Researcher: The surface our binder covers is mostly helical, with a loop at one edge. It is rich in acidic side chains, with several arginines and a few aromatic residues among them. It belongs to a HEAT repeat domain-containing protein from Actinoplanes, possibly one domain of it. The binder is a nanobody, numbered sequentially along the chain.

Target sequence: MPTPELSATEAFDEALRADADGDEDRRWELVRHLQRHGGRAALDLAARVAGHAEPAHRGLAADVLSQLQELREEALTLLLTMARDETDPGVLSSIAVGFGHLGDERSVAPLIALHTHPDADVRHSVAFGLLGRPETAALDTLITLSADEDARVRDWATFGLARQTDADFPRLRDALLARLDDEDDDTRAEAVEGLALRGVDVGR

Starting binder sequence: QVQLVESGGALVQPGGSLRLSCAASGFTDNILAMRWYRQAPGKEREWVAGMTNYKNTKSYEDSVKGRFTISRDDARNTVYLQMNSLKPEDTAVYYCNVKKPDNYWGQGTQVTVSS

Predicted starting complex, target first:
Amino acid sequence: MPTPELSATEAFDEALRADADGDEDRRWELVRHLQRHGGRAALDLAARVAGHAEPAHRGLAADVLSQLQELREEALTLLLTMARDETDPGVLSSIAVGFGHLGDERSVAPLIALHTHPDADVRHSVAFGLLGRPETAALDTLITLSADEDARVRDWATFGLARQTDADFPRLRDALLARLDDEDDDTRAEAVEGLALRGVDVGR
Amino acid sequence: QVQLVESGGALVQPGGSLRLSCAASGFTDNILAMRWYRQAPGKEREWVAGMTNYKNTKSYEDSVKGRFTISRDDARNTVYLQMNSLKPEDTAVYYCNVKKPDNYWGQGTQVTVSS
């Protein structure tokens, strides 16, 4: 059945099947449909599976909640609840991304709590989640993540320090300077851009 | 998936102008940054200009400031690079890059500045 004709329940069930089949494009198409058109039904479905035994169900719930803009408060409350007990790295990553999309200050502490997670996908999602946050603790966490062992984490954290804030203080500037010699091309480019924005010519 | 299509590269004389376009498809929202890079033969890829969703801030590499202007058409989900007062050292393949939620790259468009 074409996506625009699916009920919220049908879209949710088809998303689970698409996930099981490895069809990421179809799964995300259905997530976007639920976020745009599912309304309260999408929230209620996500709430019912937020504690489900299978990580795929919980991950789908987190992804649907991430951009339920008309129900933002309820979506955030449920994501915060899920974050307290969640252990699956894939689900934690979805929750962290959802926190980033919703942008509420209540999610900063849970995000910071995850920044040392052993799974790099989780740390990458934490860097995404902390983009644009004004809190000093969020910026300090991005400074830490900008030196992460994983290149994707360094790239996103450096992007956050470079271009997702106009903050400019010694530790932040030092973090950008340190990334000028990074082995990762994307991380170096973020650092160059961030220093250029702050009036530092690196000549590289 | 996001797809990036650059266009507008050409051969021009020194002092000439070109306008590069980068059209993004696959997503119409949540693009965090759009940038232009260039790579001359035998050189590393270098950042040229960028635009971020954070306060719509624009930034430029020093050698292009005052000559190049980045801009965005949200209705078409397209970013532009207006290049004026072109010099031979601007000769390169120009690449578009977007950050959403990972980095996506176009295939590049050739700009050649030669008399």

What do the verdicts rest on?

Modeller: Every structure here is modelled, and every effect on binding comes from a computed interface score, not an experiment. Whether any of these designs really binds is unknown.

Researcher: The starting design is the first reference. Gain, loss or no change in predicted binding from R35→Y in CDR1 with Y54→R in CDR2?

Modeller: A predicted loss, so the reference stays. The contacts can't explain it: neither the starting design nor the variant settles into a placement on the target that can be trusted, so nothing reliable can be said about what either residue touches.

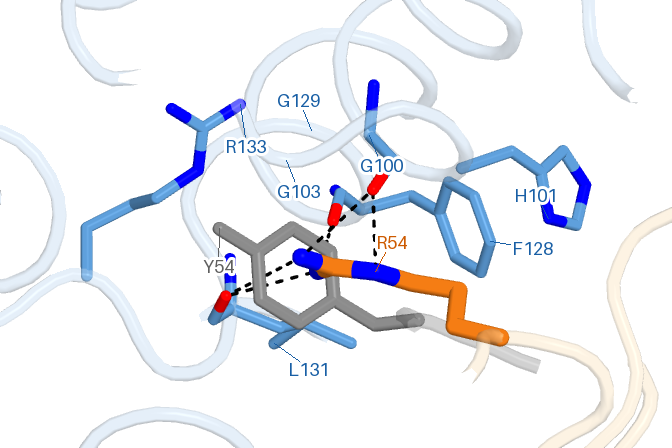
Close-up of Y54→R, with the old side chain in gray, the new one in orange and target residues, including F128, L131 and R133, in blue. Here and below, any dashes link polar atoms that lie close in one sampled model; some don't hold up in repeat predictions, and the text doesn't count them.

Researcher: True or false: the M34→S variant, changed in CDR1, is predicted to bind the target less tightly than the reference does.

Modeller: False; it is predicted to bind far more tightly, and it becomes the reference. The model now has a usable placement, in which the backbone of S34 hydrogen-bonds to the target's R163. Since the backbone makes that bond, serine's hydroxyl can't claim it. Perhaps the smaller side chain simply fits better here than methionine.

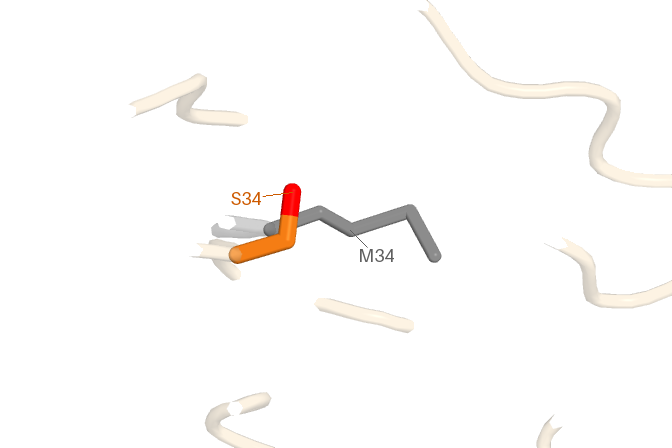
Close-up of M34→S, where no target residue is close enough to be drawn.

Researcher: Categorise T52→K plus Y54→F, both in CDR2: affinity-enhancing, affinity-reducing or affinity-neutral by prediction?

Modeller: Strongly affinity-reducing, as predicted; the reference is unchanged. T52's side chain hydrogen-bonds to the backbone of the target's R163 and to Q164, and also packs against R163. Y54 lies over Q164, T165 and D166. Neither new residue has a dependable contact. Lysine may suit position 52 badly because it brings a second positive charge up to R163, but the pair can't be separated.

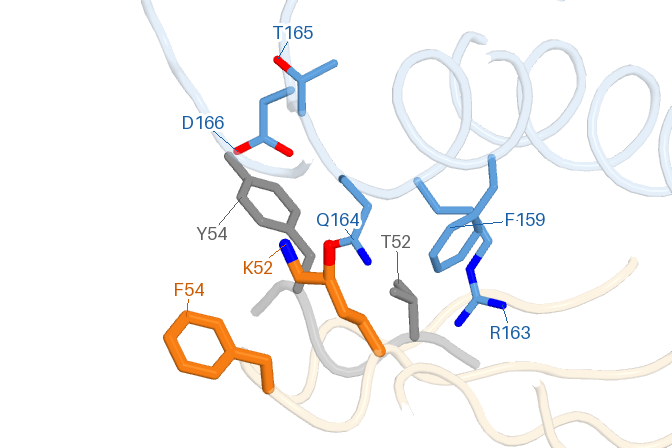
Close-up of T52→K and Y54→F beside target residues F159, R163, Q164, T165 and D166.

Researcher: Is it true, as my colleague thinks, that the variant with D29→E in CDR1 and T52→I in CDR2 is predicted to bind more poorly than the reference? I would value your opinion.

Modeller: Yes, your colleague is right: the predicted drop is large, and the reference stands. D29 forms a salt bridge with the target's R36, and T52 makes the bonds just described. Both sets of contacts disappear. Isoleucine's side chain can't hydrogen-bond, which probably hurts at position 52. Glutamate keeps the charge of D29, so its share of the loss is unclear.

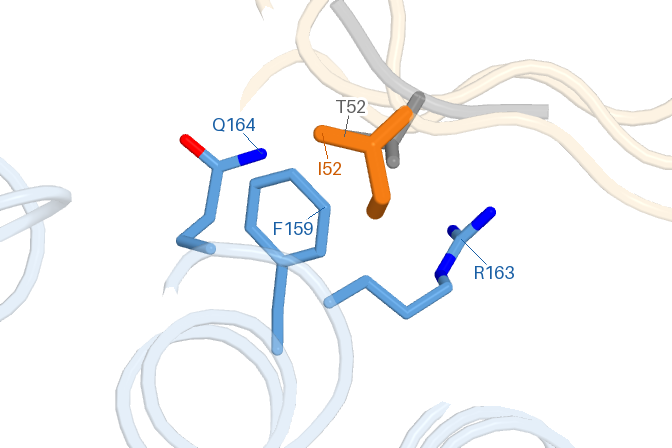
Close-up of T52→I, laid onto the earlier design's pose, with target residues F159, R163 and Q164.

Researcher: Gain, loss or no change in predicted binding from M51→D with K55→H, both in CDR2?

Modeller: No real change is predicted, and the reference is kept. The backbone of residue 51 bonds to the target's R163 with either side chain, which may be why aspartate is tolerated. K55 gives up a salt bridge with D166, and H55 makes only slight contact there. Elsewhere, the binder's W105 gains a hydrogen bond to D186, which may offset some of that.

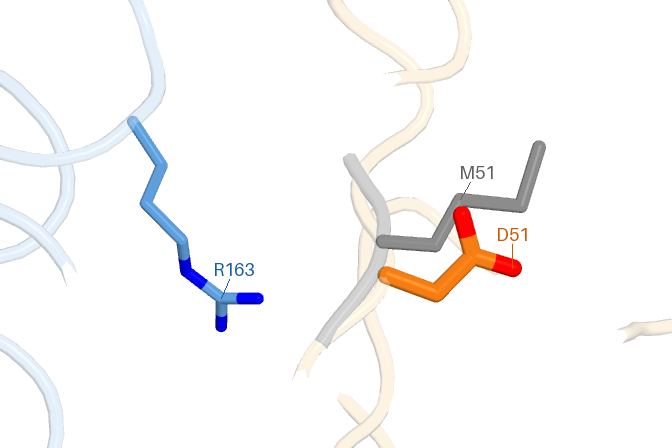
Close-up of M51→D beside the target's R163.

Researcher: True or false: the variant with N30→L and L32→I in CDR1 and G50→D in CDR2 is predicted to bind less tightly than the reference does.

Modeller: True, it is predicted to bind far less tightly, so the reference doesn't move. L32 packs against the target's F128 and W156, while N30 has a marginal contact with Q67 and G50 with R163 and E193. None of these survives dependably. G50→D puts bulk and charge where there was no side chain, a plausible cause, but three substitutions arrived together.

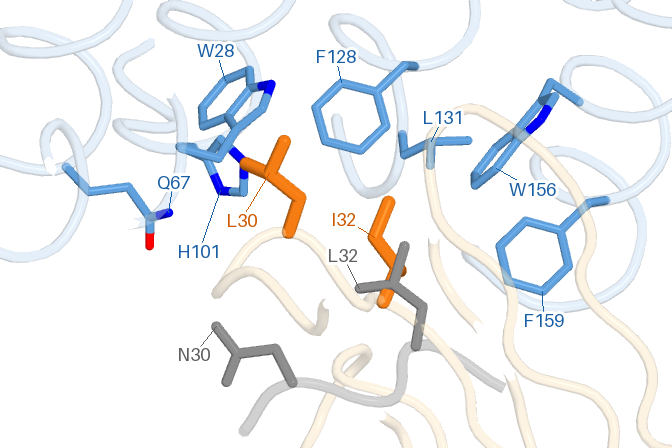
Close-up of N30→L and L32→I, with target residues including Q67, F128, W156 and F159.

Researcher: Categorise S34→Y in CDR1 with Y54→F and K55→T in CDR2: affinity-enhancing, affinity-reducing or affinity-neutral by prediction?

Modeller: Strongly affinity-reducing in the prediction; the reference remains. The bond from S34's backbone to R163, Y54's packing over Q164, T165 and D166, and K55's salt bridge with D166 are all lost. Tyrosine is far bulkier than serine, and that may be what position 34 can't accept. The step doesn't prove it, because the other two changes came along.

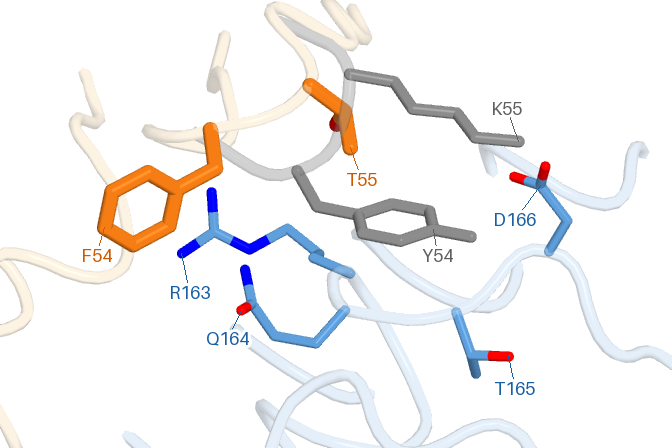
Close-up of Y54→F and K55→T, laid onto the earlier design's pose, near target residues R163, Q164, T165 and D166.

Researcher: Is it true, as my colleague thinks, that L32→F, a single substitution in CDR1, is predicted to bind more poorly than the reference? I would value your opinion.

Modeller: No, predicted binding is comparable, and the reference is retained. L32 packs on the target's F128 and W156; F32 packs on F128 and F159. Both side chains are hydrophobic and both find aromatic partners, which probably accounts for the similar result.

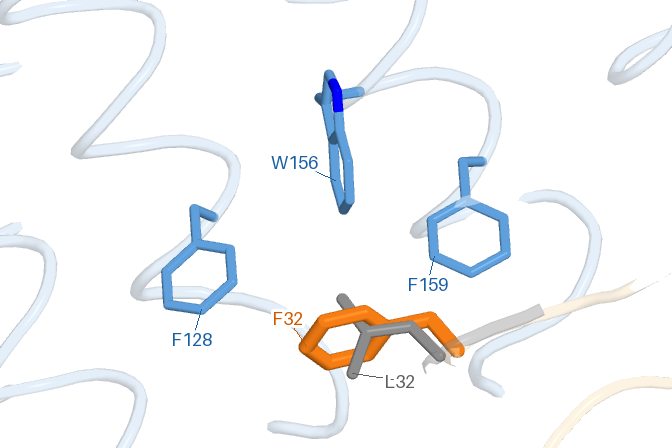
Close-up of L32→F among target residues F128, W156 and F159.

Researcher: Gain, loss or no change in predicted binding from Y54→K in CDR2, made alone?

Modeller: A large predicted loss, leaving the reference in place. Here the effect belongs to position 54 alone. Y54 packs over Q164, T165 and D166, and K54 has no dependable contact. Lysine's charge might have been expected to suit D166, yet it doesn't make up for the tyrosine. The likely reason is the missing aromatic ring.

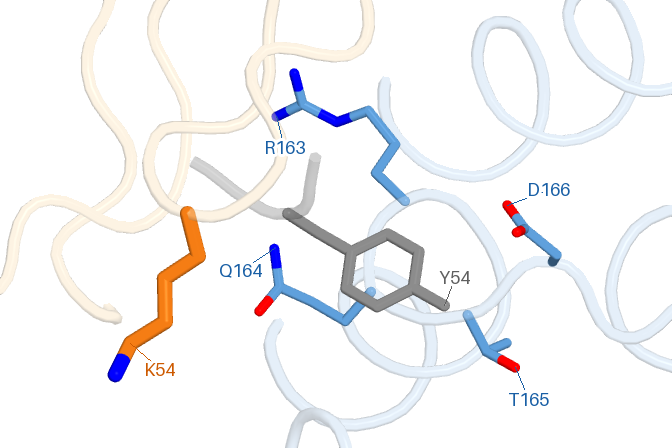
Close-up of Y54→K, laid onto the earlier design's pose, with target residues R163, Q164, T165 and D166.

Researcher: True or false: the variant with D29→E in CDR1, Y54→F in CDR2 and N103→V in CDR3 is predicted to bind less tightly than the reference does.

Modeller: True, and by a wide predicted margin; the reference holds. The variant loses D29's salt bridge with R36, Y54's packing, and N103's hydrogen bonds to the target's D155 and D186. Valine's side chain can't replace those bonds, a probable contributor. Phenylalanine at 54 has again come only in company, so its own effect stays unknown.

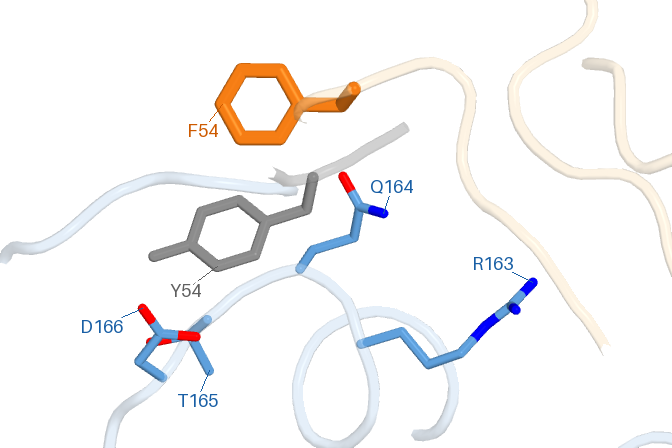
Close-up of Y54→F near target residues R163, Q164, T165 and D166.

Researcher: Categorise S34→A in CDR1 with T52→S in CDR2: affinity-enhancing, affinity-reducing or affinity-neutral by prediction?

Modeller: Affinity-enhancing, according to the prediction, and this pair becomes the reference. The contacts don't explain why. S52 keeps the side-chain bonds to R163's backbone and to Q164 but loses the packing on R163. A34 now touches R163 only lightly, and the binder's T57 no longer packs on L197. The gain can't be assigned to either substitution.

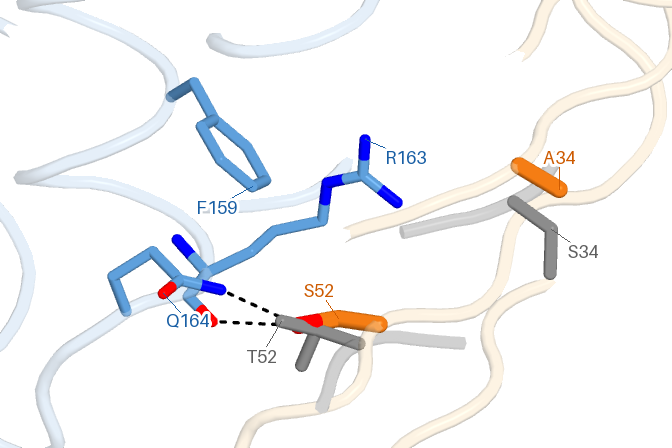
Close-up of S34→A and T52→S beside target residues F159, R163 and Q164.

Researcher: Is it true, as my colleague thinks, that the variant with R35→M in CDR1 and K99→A and N103→F in CDR3 is predicted to bind more poorly than the reference? I would value your opinion.

Modeller: Yes, your colleague is right, and the predicted loss is large; the reference stays put. R35 forms salt bridges with D186, E190 and E193, despite the like charge of R163 nearby. K99 pairs with D155 and E190 and packs on W156 and F159. N103 hydrogen-bonds to D155 and D186. Removing two positive charges from an acidic surface is a likely cause, though the three effects can't be divided.

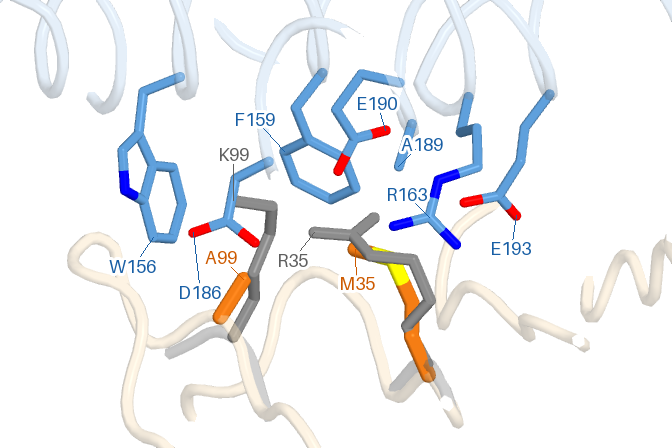
Close-up of R35→M and K99→A, laid onto the earlier design's pose, with target residues including D186, E190 and E193.

Researcher: Gain, loss or no change in predicted binding from T28→E in CDR1, S52→M in CDR2 and K100→R in CDR3?

Modeller: A large predicted loss, so the reference is unaltered. T28 and K100 make only light contact, with the target's R32 and W156 respectively. S52 has more to lose: its side-chain bonds to R163's backbone and Q164. Methionine has no hydroxyl to restore them, which probably matters, but the step doesn't isolate it.

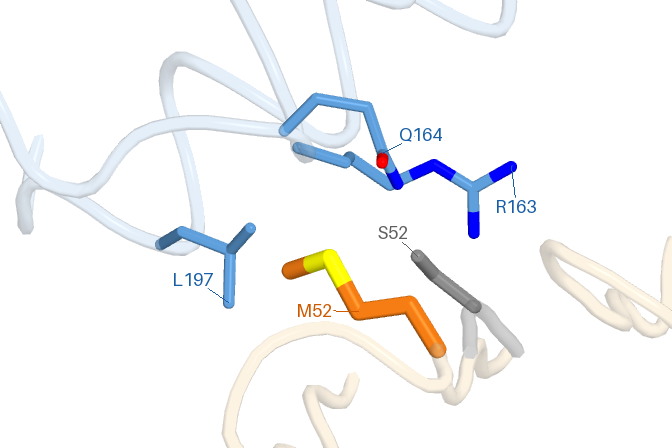
Close-up of S52→M near target residues R163, Q164 and L197.

Researcher: True or false: the variant with S52→N and Y54→Q, both in CDR2, is predicted to bind less tightly than the reference does.

Modeller: True, it is predicted to bind far less tightly, and the reference survives. S52's bonds go, as do Y54's packing over Q164, T165 and D166 and its side-chain bond to D166's backbone. Glutamine is polar but not aromatic, so it probably can't cover that loop as tyrosine does. Asparagine's part remains open.

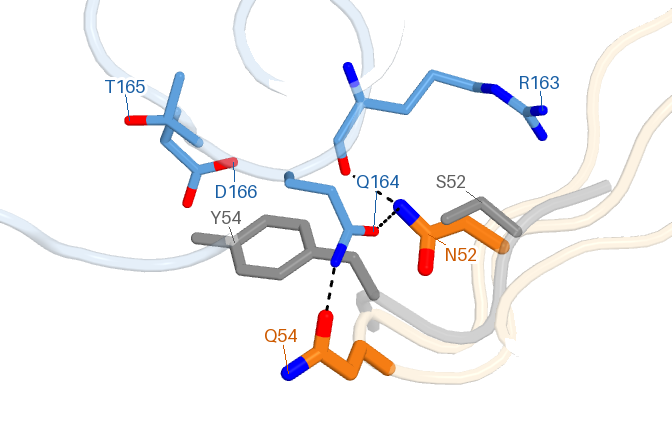
Close-up of S52→N and Y54→Q with target residues R163, Q164, T165 and D166.

Researcher: Categorise N56→D and K58→L in CDR2 with P101→F in CDR3: affinity-enhancing, affinity-reducing or affinity-neutral by prediction?

Modeller: Affinity-enhancing, as predicted, and the trio becomes the reference. The clearest new contacts are at 101. Proline only grazes H124 and W156, whereas F101 packs on V97, H124 and F128, and its backbone bonds to H124. Phenylalanine's larger hydrophobic surface plausibly helps. Position 56 has no steady contact before or after, and 58 stays lightly against L197. Elsewhere, R45 gains a salt bridge with D185, T57 packs on L197 and S59 on E193, so the credit remains shared.

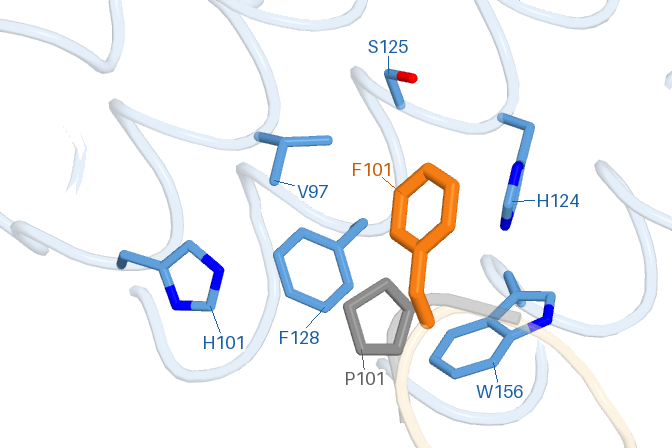
Close-up of P101→F, with target residues including V97, H124, F128 and W156.

Researcher: Is it true, as my colleague thinks, that the variant with A34→M in CDR1, S52→T in CDR2 and F101→P in CDR3 is predicted to bind more poorly than the reference? I would value your opinion.

Modeller: Yes, a plain loss is predicted, and the reference stays. T52 keeps all of S52's contacts, so they give no reason to blame it. A34's backbone bond to R163 fades to a light touch. P101 keeps the backbone bond to H124 and packing on F128, but loses V97 and the packing on H124, probably because it is smaller. Backbone bonds from Q1 to D25 and from M51 to R163 also go, along with E61's salt bridge to R204.

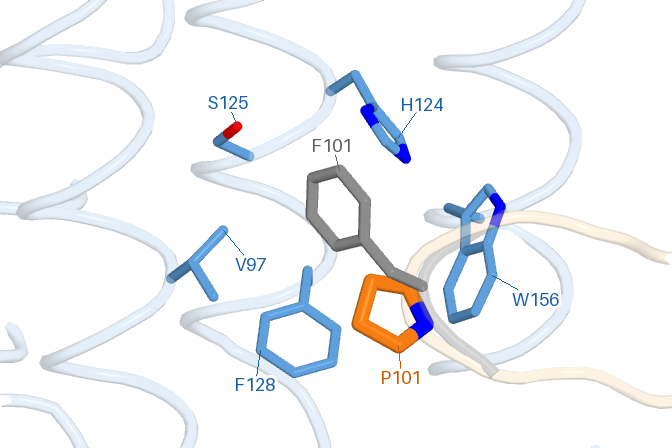
Close-up of F101→P among target residues V97, H124, S125, F128 and W156.

Researcher: Gain, loss or no change in predicted binding from Y54→L in CDR2 with D102→G in CDR3?

Modeller: A large predicted loss; the reference is not replaced. L54 still packs, on R163, Q164 and T165, but no longer on D166. D102 loses its salt bridge with the target's R152, since glycine has no charged side chain, a likely part of the cost. E61's salt bridge with R204 and F101's backbone bond to H124 vanish too.

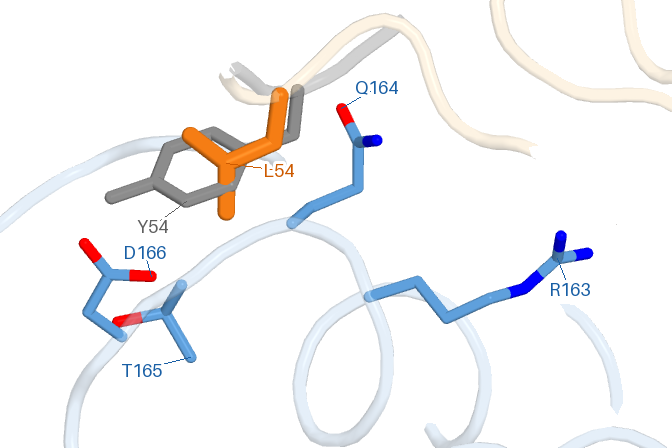
Close-up of Y54→L over target residues R163, Q164, T165 and D166.

Researcher: Which design ends up best, then?

Modeller: The one carrying A34, S52, D56, L58 and F101. It is predicted to bind far better than the starting design, though confidence in its modelled interface is only moderate.

Final binder sequence: QVQLVESGGALVQPGGSLRLSCAASGFTDNILAARWYRQAPGKEREWVAGMSNYKDTLSYEDSVKGRFTISRDDARNTVYLQMNSLKPEDTAVYYCNVKKFDNYWGQGTQVTVSS

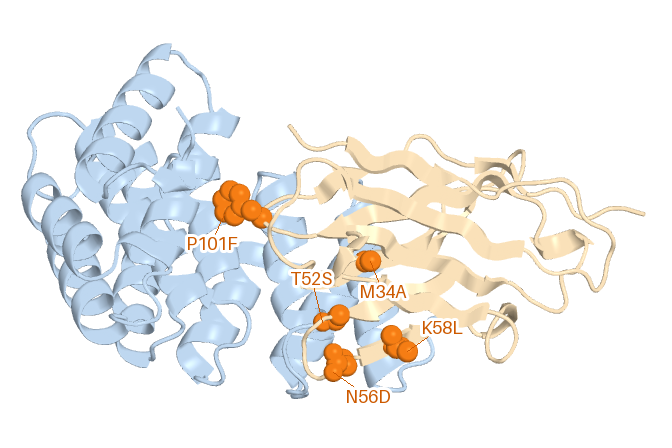
The whole final complex, with the target in pale blue, the binder in pale orange and the side chains that differ from the start as orange spheres.

Researcher: What does this target want from a binder?

Modeller: The predictions favor tyrosine at 54, over the loop at Q164 to D166. Lysine fails there on its own; arginine, phenylalanine, glutamine and leucine appear only in losing combinations. Position 52 favors a small hydroxyl side chain, serine or threonine, to reach R163's backbone and Q164. Lysine, isoleucine, methionine and asparagine all sit in losing sets, though never alone.

Position 34 favors something small. Serine clearly beats methionine in the starting design, and alanine belongs to the best one.

Facing the acidic helices, keep positive charge at 35 and 99, and asparagine at 103. Keep D102 opposite R152. These rest on combined changes, so hold them less firmly. Against the aromatic patch, 32 accepts leucine or phenylalanine, and phenylalanine at 101 looks favorable, though it was never tested alone.

Position 51 looks forgiving, since its contact runs through the backbone. What to avoid is bulk at 34, loss of the ring at 54, and giving up charges that already have an opposite partner on the target.